The target is the polyhydroxyalkanoic acid system protein from Hyphomicrobiales.

Target sequence: MAKPVTITISHELGKDAAKSRIDNGFQKVGDRLGFGLTINQRWQSDTMHFDARAMGQTIEGTLEVHEANVVITIMLPMLLAGMAETIKAKLQKESTLLLEKK

Starting binder sequence: MEDPLERIIILILLLIAFALVLFFGPDDGKEELDRLERAAKEYLGDSESSRETLEEIIDEMYEENKDKFSPEKRKQAEENYRKFKEIFEKLSQ

Here is the predicted structure of the unmutated complex.
Amino acid sequence: MAKPVTITISHELGKDAAKSRIDNGFQKVGDRLGFGLTINQRWQSDTMHFDARAMGQTIEGTLEVHEANVVITIMLPMLLAGMAETIKAKLQKESTLLLEKK
Amino acid sequence: MEDPLERIIILILLLIAFALVLFFGPDDGKEELDRLERAAKEYLGDSESSRETLEEIIDEMYEENKDKFSPEKRKQAEENYRKFKEIFEKLSQ
């Protein structure tokens, strides 16, 4: 029914600071959304479970926070399942670029 | 401050949000697209690579799926995609 895409992002923040940065990102995007599109998240220990919803369609995922990386899994709906490799490759490339430039 | 982890989280969330609105969203998604445009301008506006990454993924999603919509849904998807391209043209200016 859905296809997972898993992305690993390195960081040097430590677990607590990484969780804070993740919360900031979710808050910033969430503050910009209207009523037709919502994002919800909850922490369960060092794993955040999130979902984004529009018109009864849902994309879900998790973020597992570790001391030196974050493992993100996005559950692609079947319409987008053919894009899994492209999404993974492009997001991994961008995360590497952001880390190198910063 | 621009934190790389926070930036990539924002990029991923905006990708998901745009994809939901463009491919699964309501016929009247204009307000949602306007809000996402403002968010992208504010949070990705200083990163050409982040904007290009988002645009490239959405472009490929559209190309992969444009022939899979019913004729009625295809018309809406084309209009939404056109609005998306206008958004990213403005962000690059």

All structures here are computed rather than measured, as is every verdict on whether a change strengthens, weakens or maintains binding.

## Candidate 1: P4I/L13Y

Both substitutions lie in the binder's first helix, where P4 rests against target L98 and L99, and L13 against target F26, V29 and I39. The pair is predicted to impair binding, so the starting design remains the running best.

I4 keeps the proline's partners. Y13 reaches target G30, L33 and L37 but leaves F26. A bulky ring with a polar hydroxyl may suit this hydrophobic patch poorly, though its effect cannot be separated from the loss of the proline.

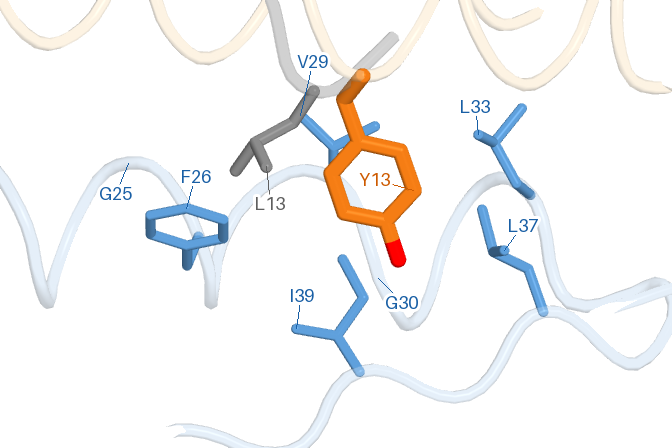
L13Y near target F26, V29, L33, L37 and I39, with the old side chain in gray, the new one in orange and target residues in blue. Dashes in these pictures mark polar contacts in a single prediction; the text goes by what most predictions agree on, which may be fewer bonds.

## Candidate 2: Y43F/I57L

Y43, in the binder's second helix, touches target K28 and hydrogen-bonds to R32. I57, in the third helix, meets target K90 and L91. The calculation favors this candidate, which becomes the running best.

F43 gives up the hydrogen bond but lies against both target K28 and R32. L57 keeps the isoleucine's partners and adds target T86 and I87, while binder F23 picks up target L79 and L80. Leucine branches farther from the backbone than isoleucine and may fit the target helix better, but either substitution could supply the gain.

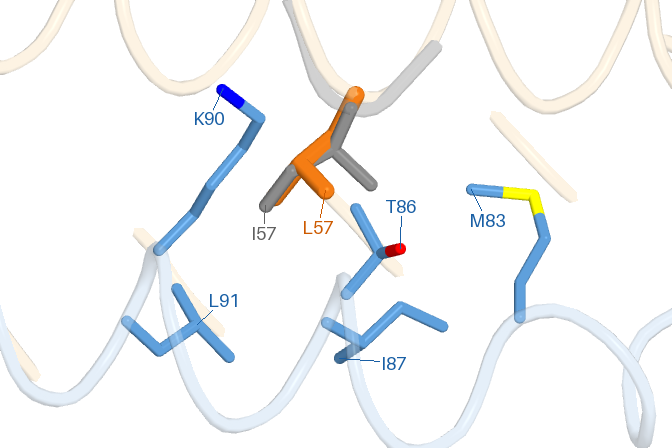
I57L beside target T86, I87, K90 and L91.

## Candidate 3: D3Q/V21I

In the running best, D3 in the binder's opening loop contacts target R21, and V21 in the first helix only grazes target L37. Predicted binding is essentially unchanged, and neither substitution is kept.

Q3 adds target L13, I21 settles against target L37, and binder E6 forms a salt bridge with target R21. Added contacts evidently need not add up to a better design.

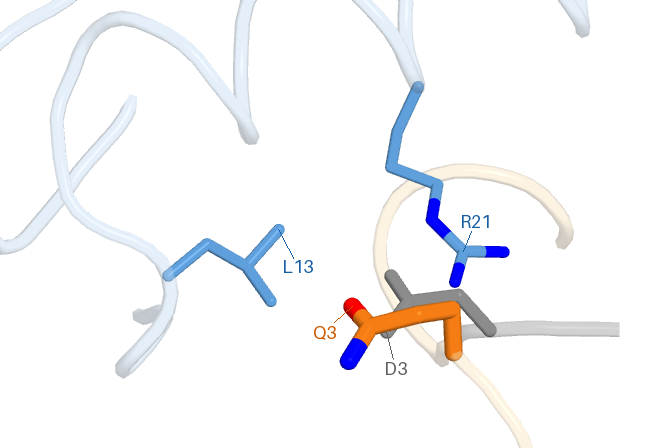
D3Q beside target L13 and R21.

## Candidate 4: A17M/A39D

Two binder alanines grow: A17 in the first helix, touching target L37, and A39 in the second, touching target R32. Predicted binding is reduced relative to the running best.

M17 extends to target L33 and I39, but binder L20 loses target L37, which suggests crowding. D39 still touches target R32 without forming a salt bridge, so it may pay the cost of shedding water with little in return.

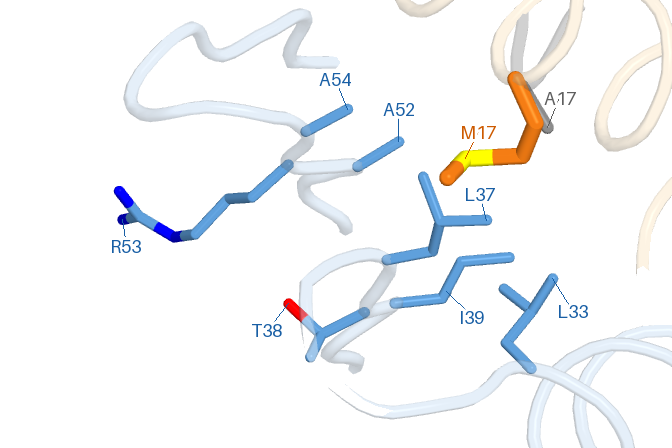
A17M among target L33, L37, I39, A52 and A54.

## Candidate 5: E2M/I8M

E2, in the binder's opening loop, forms a salt bridge with target K28. I8, in the first helix, sits against target I9, E94 and S95. Replacing both with methionine is predicted to improve binding, and these substitutions join Y43F/I57L in the running best.

M8 retains the old contacts and adds target L91 and L98. Nearby, binder I9 gains target L63 and binder I10 gains target K28. M2 loses the salt bridge and only brushes that lysine. The long, flexible M8 filling hydrophobic space is the likelier explanation, although it is not tested alone.

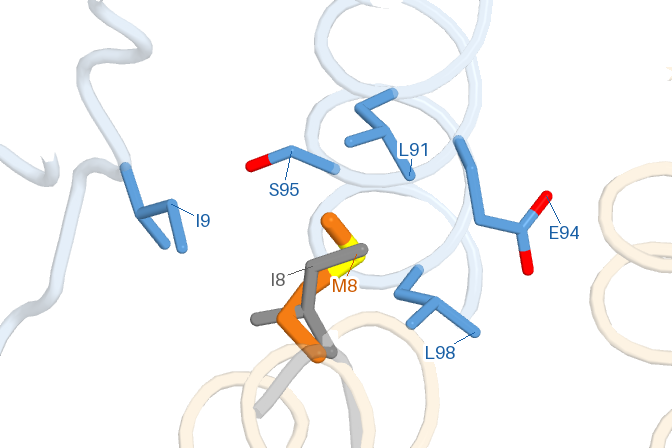
I8M among target I9, L91, E94, S95 and L98.

## Candidate 6: L36I/S47N

Binder L36, in the second helix, lightly touches target L33 and L37. S47, in the following loop, skims target E94 and L98. This combination is disfavored by the calculation and is dropped.

I36 makes firmer contact with target L37, N47 stays at the fringe, and binder E60 loses target M83. The contacts offer no clear explanation. One possibility is that isoleucine, branched at its beta carbon, sits less comfortably in the helix than leucine.

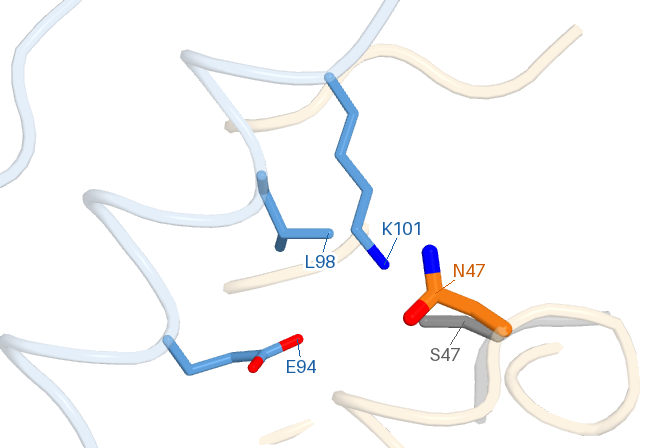
S47N near target E94, L98 and K101.

## Candidate 7: F43I/E60R

Binder F43 lies along target K28 and R32, while E60 in the third helix touches target M83 and forms a salt bridge with K90. Predicted binding falls sharply, and the running best stands.

I43 keeps the ring's partners and adds target V29. R60 loses the salt bridge and makes only glancing contact with target M83 and T86, and binder T53 loses target K90. Reversing a charge beside that lysine is a plausible cause, though removing the aromatic ring may also matter.

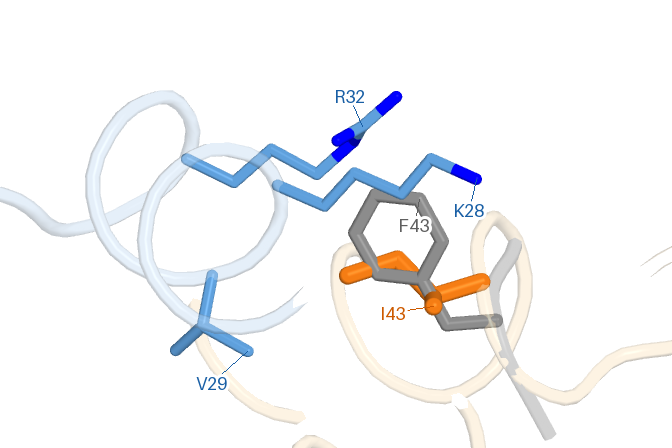
F43I beside target K28, V29 and R32.

## Candidate 8: R7K/E64N

R7, in the binder's first helix, leans on target L98, and E64, in the third, on target M83. The calculation finds little difference from the running best, which is retained.

K7 preserves both the positive charge and the contact. N64 draws back from target M83, and binder E60 loses its salt bridge to target K90. That bridge therefore seems dispensable here, suggesting that its loss alone does not explain candidate 7.

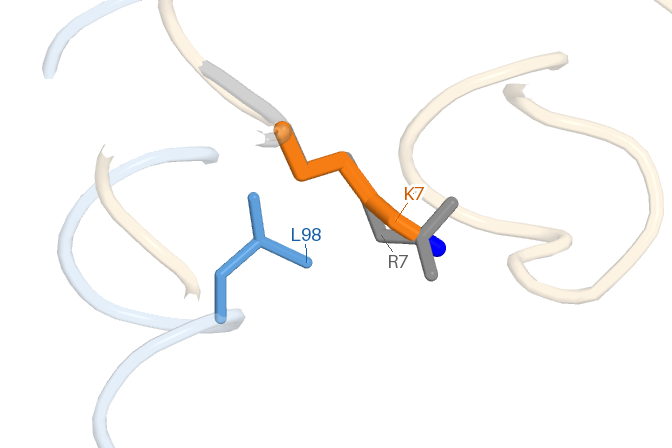
R7K beside target L98.

## Candidate 9: L13M/E56Y

Binder L13 nestles among target F26, V29 and I39. E56, in the third helix, lies against target K90 and pairs with its charge. Together the substitutions are predicted to impair binding, and neither is carried forward.

M13 keeps the leucine's partners and reaches target F50, but binder A17 and L20 lose target L37 and A54, respectively. Y56 still touches target K90 but cannot form a salt bridge. The cost could come from the missing charge pair, disturbed packing along the first helix, or both.

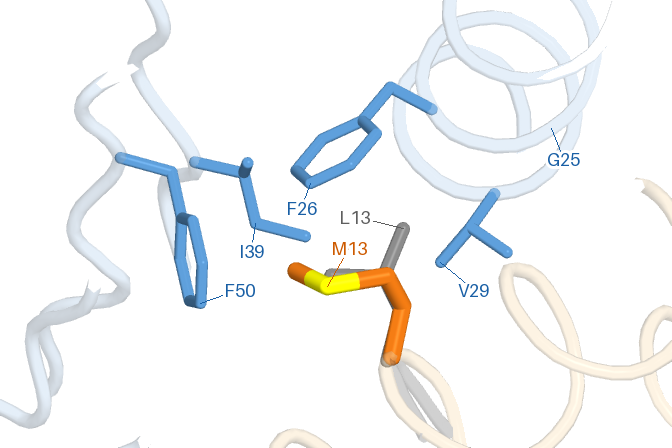
L13M among target F26, V29, I39 and F50.

## Candidate 10: L57G/E64D

In the binder's third helix, L57 spans target T86, I87, K90 and L91, and E64 touches target M83. The candidate is strongly disfavored by the calculation, leaving the running best in place.

D64 maintains its contact, whereas G57 has only a faint touch on target K90. Glycine probably does most of the damage, since it removes a well-surrounded hydrophobic side chain and tends to destabilize helices.

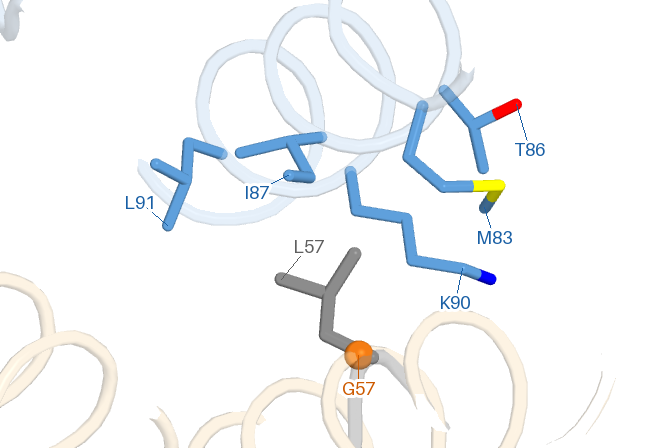
L57G facing target T86, I87, K90 and L91.

## Candidate 11: I9V/L11P

In the binder's first helix, I9 contacts target I22, G25, F26 and L63, and L11 contacts target L91 and E94. Predicted binding is greatly reduced, so both original residues stay.

The shorter V9 retains only target F26, and P11 has no stable partner. Binder I10 also loses target G25 and K28. Proline cannot donate the backbone hydrogen bond needed inside a helix, so it may distort this one and compound the packing lost with valine.

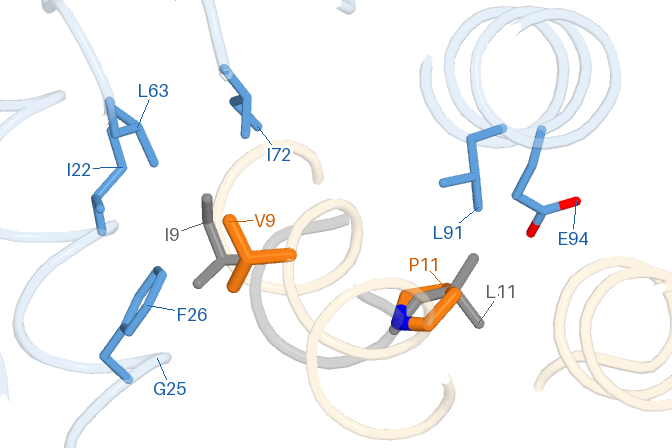
I9V/L11P with target I22, G25, F26, L63, L91 and E94.

## Candidate 12: V21L/L57D

Binder V21 is just within reach of target L37, while L57 covers target T86, I87, K90 and L91. This pair is predicted to impair binding severely and is set aside.

L21 closes in on target L37, but D57 holds only target K90, with no salt bridge. A short, charged side chain probably cannot replace leucine against target I87 and L91. Together with the glycine result, this points to a need for hydrophobic bulk at binder position 57.

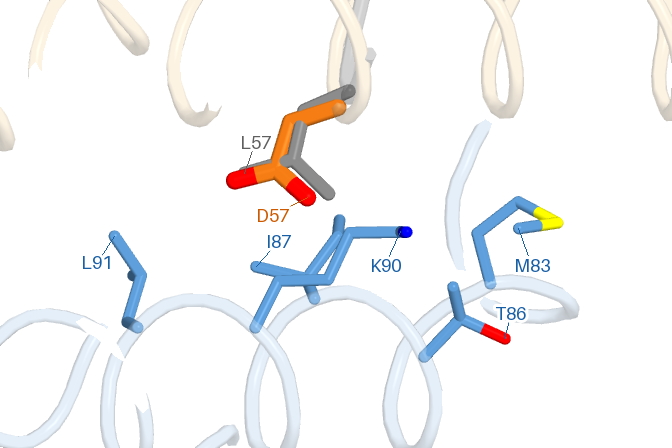
L57D facing target T86, I87, K90 and L91.

## Candidate 13: F43E/S49K

The ring of binder F43 rests on target K28 and R32, and S49, early in the third helix, hydrogen-bonds to target E94. The calculation disfavors the candidate relative to the running best.

E43 gains a salt bridge to target R32, but binder E42 loses its own, so one charge pair merely replaces another. K49 gives up the hydrogen bond and scarcely reaches target E94 and L97. Complementary charges apparently fail to repay the loss of the ring and the serine's hydrogen bond.

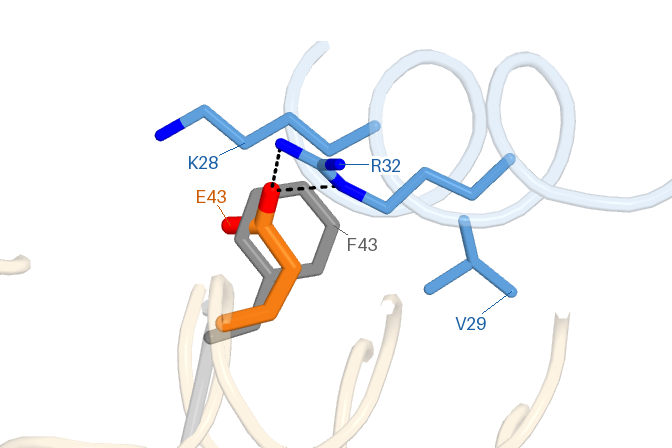
F43E beside target K28, V29 and R32.

## Candidate 14: P4A/F43Y

Binder P4 now touches target L98, L99 and K102. F43, against target K28 and R32, returns to its starting tyrosine. Predicted binding is reduced, and the running best keeps P4 and F43.

A4 loses target K102. Y43 contacts only target K28 and does not recover its original hydrogen bond to R32. This fits a preference for phenylalanine, but also one for proline, which is well suited to the first turn of a helix and was likewise replaced in candidate 1.

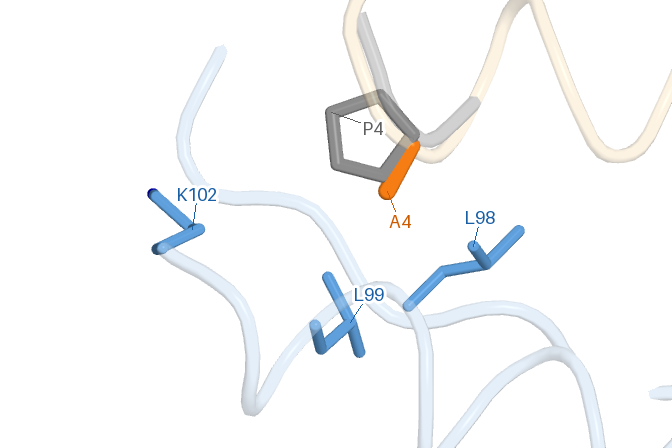
P4A near target L98, L99 and K102.

## Candidate 15: A17W/E42W

Tryptophans replace binder A17, which touches target L37, and E42, which forms a salt bridge from the second helix to target R32. The change is predicted to impair binding and is not adopted.

W17 adds target L33 and G36, hydrogen-bonding to the latter's backbone. W42 lies against target K28 and R32 without the charge pair. As with A17M, binder L20 loses target L37, so a large residue at position 17 may displace its neighbors. The lost salt bridge could contribute too.

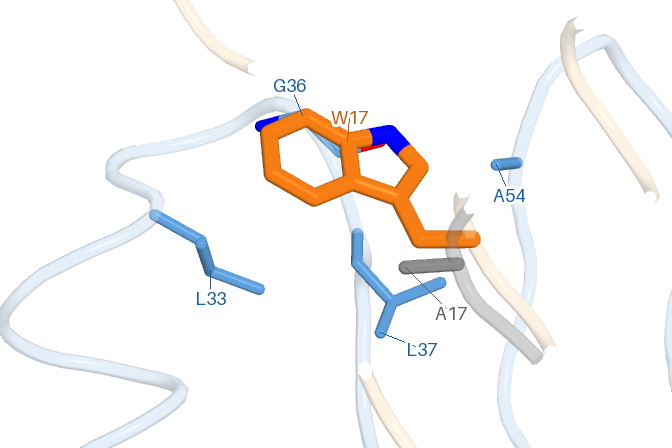
A17W among target L33, G36, L37 and A54.

## Candidate 16: L36V/S50Y

Binder L36 has marginal contact with target L33 and L37. S50, in the third helix, hydrogen-bonds to target E94 through both backbone and side chain. Predicted binding drops far below that of the running best.

V36 remains marginal. Y50 lies against target E94 and L98 but makes neither hydrogen bond, and binder T53 loses target K90. The rigid ring may push this end of the helix out of position, while beta-branched valine may weaken the second helix.

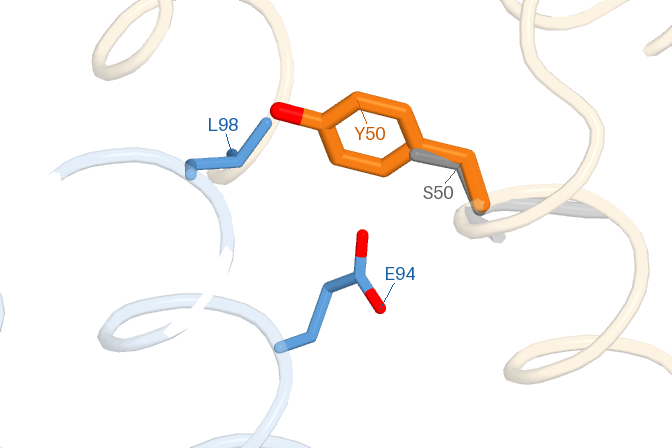
S50Y beside target E94 and L98.

## Candidate 17: R7H/L36R

Binder R7 contacts target L98, and L36 sits at the edge of target L33 and L37. The calculation strongly disfavors these substitutions, and both are discarded.

H7 keeps its partner. R36 meets target F35 instead, while binder I9, L14 and L20 lose target L63, V29 and L37, respectively. Every candidate replacing L36 has fared worse despite its light target contact, hinting that it supports the binder's own fold. Each also carries a second substitution, so this remains an inference.

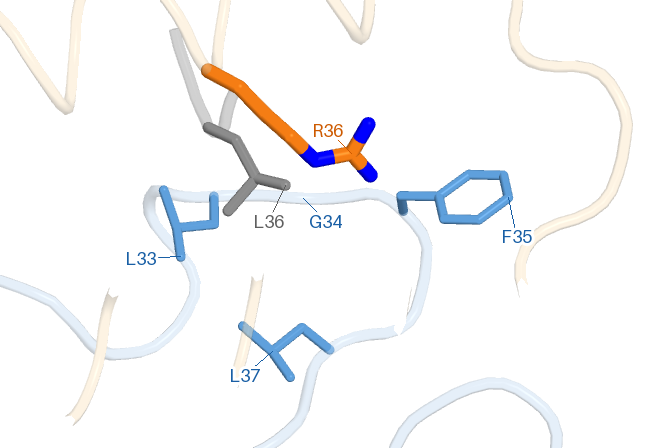
L36R near target L33, G34, F35 and L37.

## Candidate 18: S47N/S50M

Binder S47 brushes target E94 and L98, and S50 makes its backbone and side-chain hydrogen bonds to target E94. Predicted binding stays about level, and the running best is unchanged.

N47 remains peripheral. M50 loses the side-chain hydrogen bond but keeps the backbone one and lies along target E94 and L98. Flexible methionine may preserve a backbone placement that tyrosine does not. The apparent tolerance of S47N also points toward L36I as the liability in candidate 6.

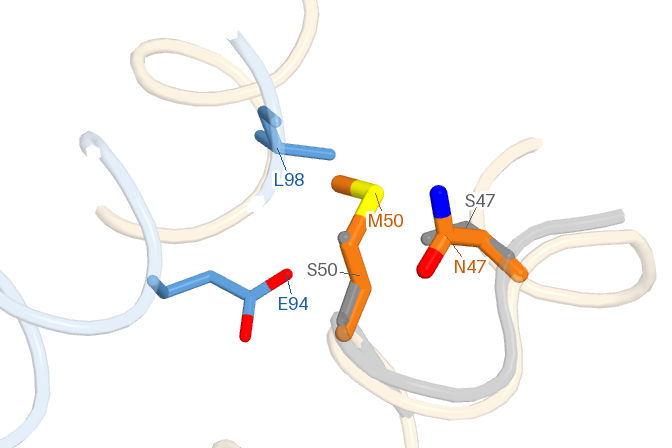
S47N/S50M beside target E94 and L98.

## Candidate 19: L14R/M61F

L14, in the binder's first helix, touches target V29. M61, in the third, fits among target L80, M83 and I87. The pair is predicted to impair binding greatly and does not replace the running best.

The modelled complex is too uncertain for new contacts to be assigned. A charge on the hydrophobic first helix or a rigid ring in the methionine's space could each be disruptive, but there is no reliable structure to support either idea.

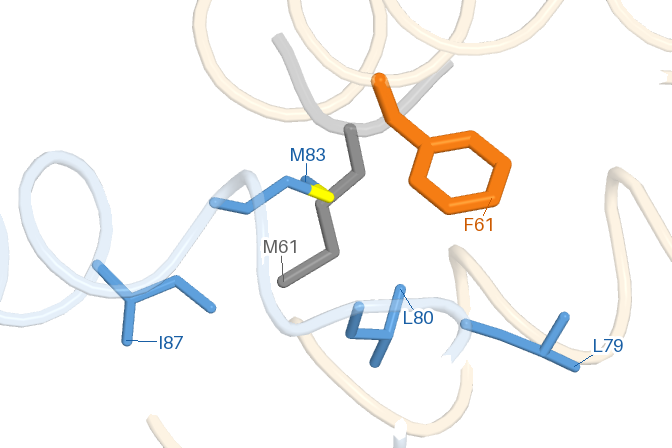
M61F with target L79, L80, M83 and I87.

## The final design

The overall best is candidate 5, which carries E2M/I8M/Y43F/I57L. It is predicted to bind better than the starting design, and its interface is modelled with confidence.

Final binder sequence: MMDPLERMIILILLLIAFALVLFFGPDDGKEELDRLERAAKEFLGDSESSRETLEELIDEMYEENKDKFSPEKRKQAEENYRKFKEIFEKLSQ

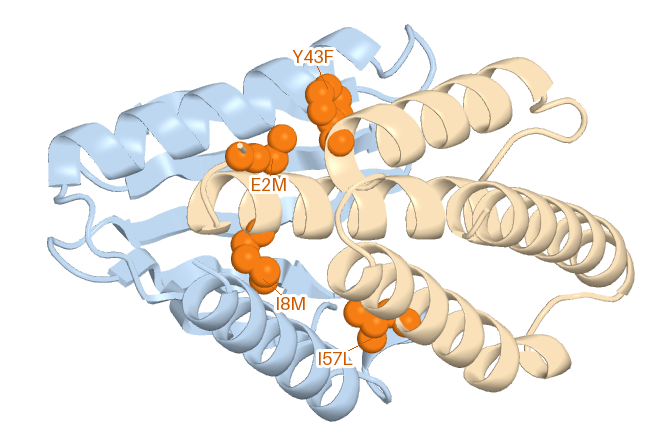
The whole final complex, with the target in pale blue, the binder in pale orange and the side chains that differ from the start as orange spheres.

## What this target wants from a binder

The predictions favor a continuous hydrophobic first helix. Binder L5, M8, I9, I10, L11, I12, L13, L14, I16 and L20 carry much of the interface, with M8 reaching across target I9, L91 and L98. They favor keeping proline at binder position 4, leucine at 13 and a small residue at 17. On the third helix, they favor hydrophobic bulk at 57, with leucine against target I87 and L91, and retaining M61 beside target L80 and M83.

Around this core, the preferred design sets binder F43 against target K28 and R32 and keeps leucine at 36. Acidic binder residues face the target's basic ones: E6 pairs with target K28, E42 with target R32, and E56 and E60 with target K90. Binder S49 and S50 hydrogen-bond to target E94, although methionine appears acceptable at 50, where it preserves the backbone bond.

The predictions argue against proline within the first helix, glycine or aspartate at binder position 57, arginine at 14, 36 or 60, tyrosine at 50, and large side chains at 17. Because the substitutions come in pairs, each single-position preference is an inference. Overall, the calculations favor side chains that extend hydrophobic packing without crowding their neighbors or straining the helices.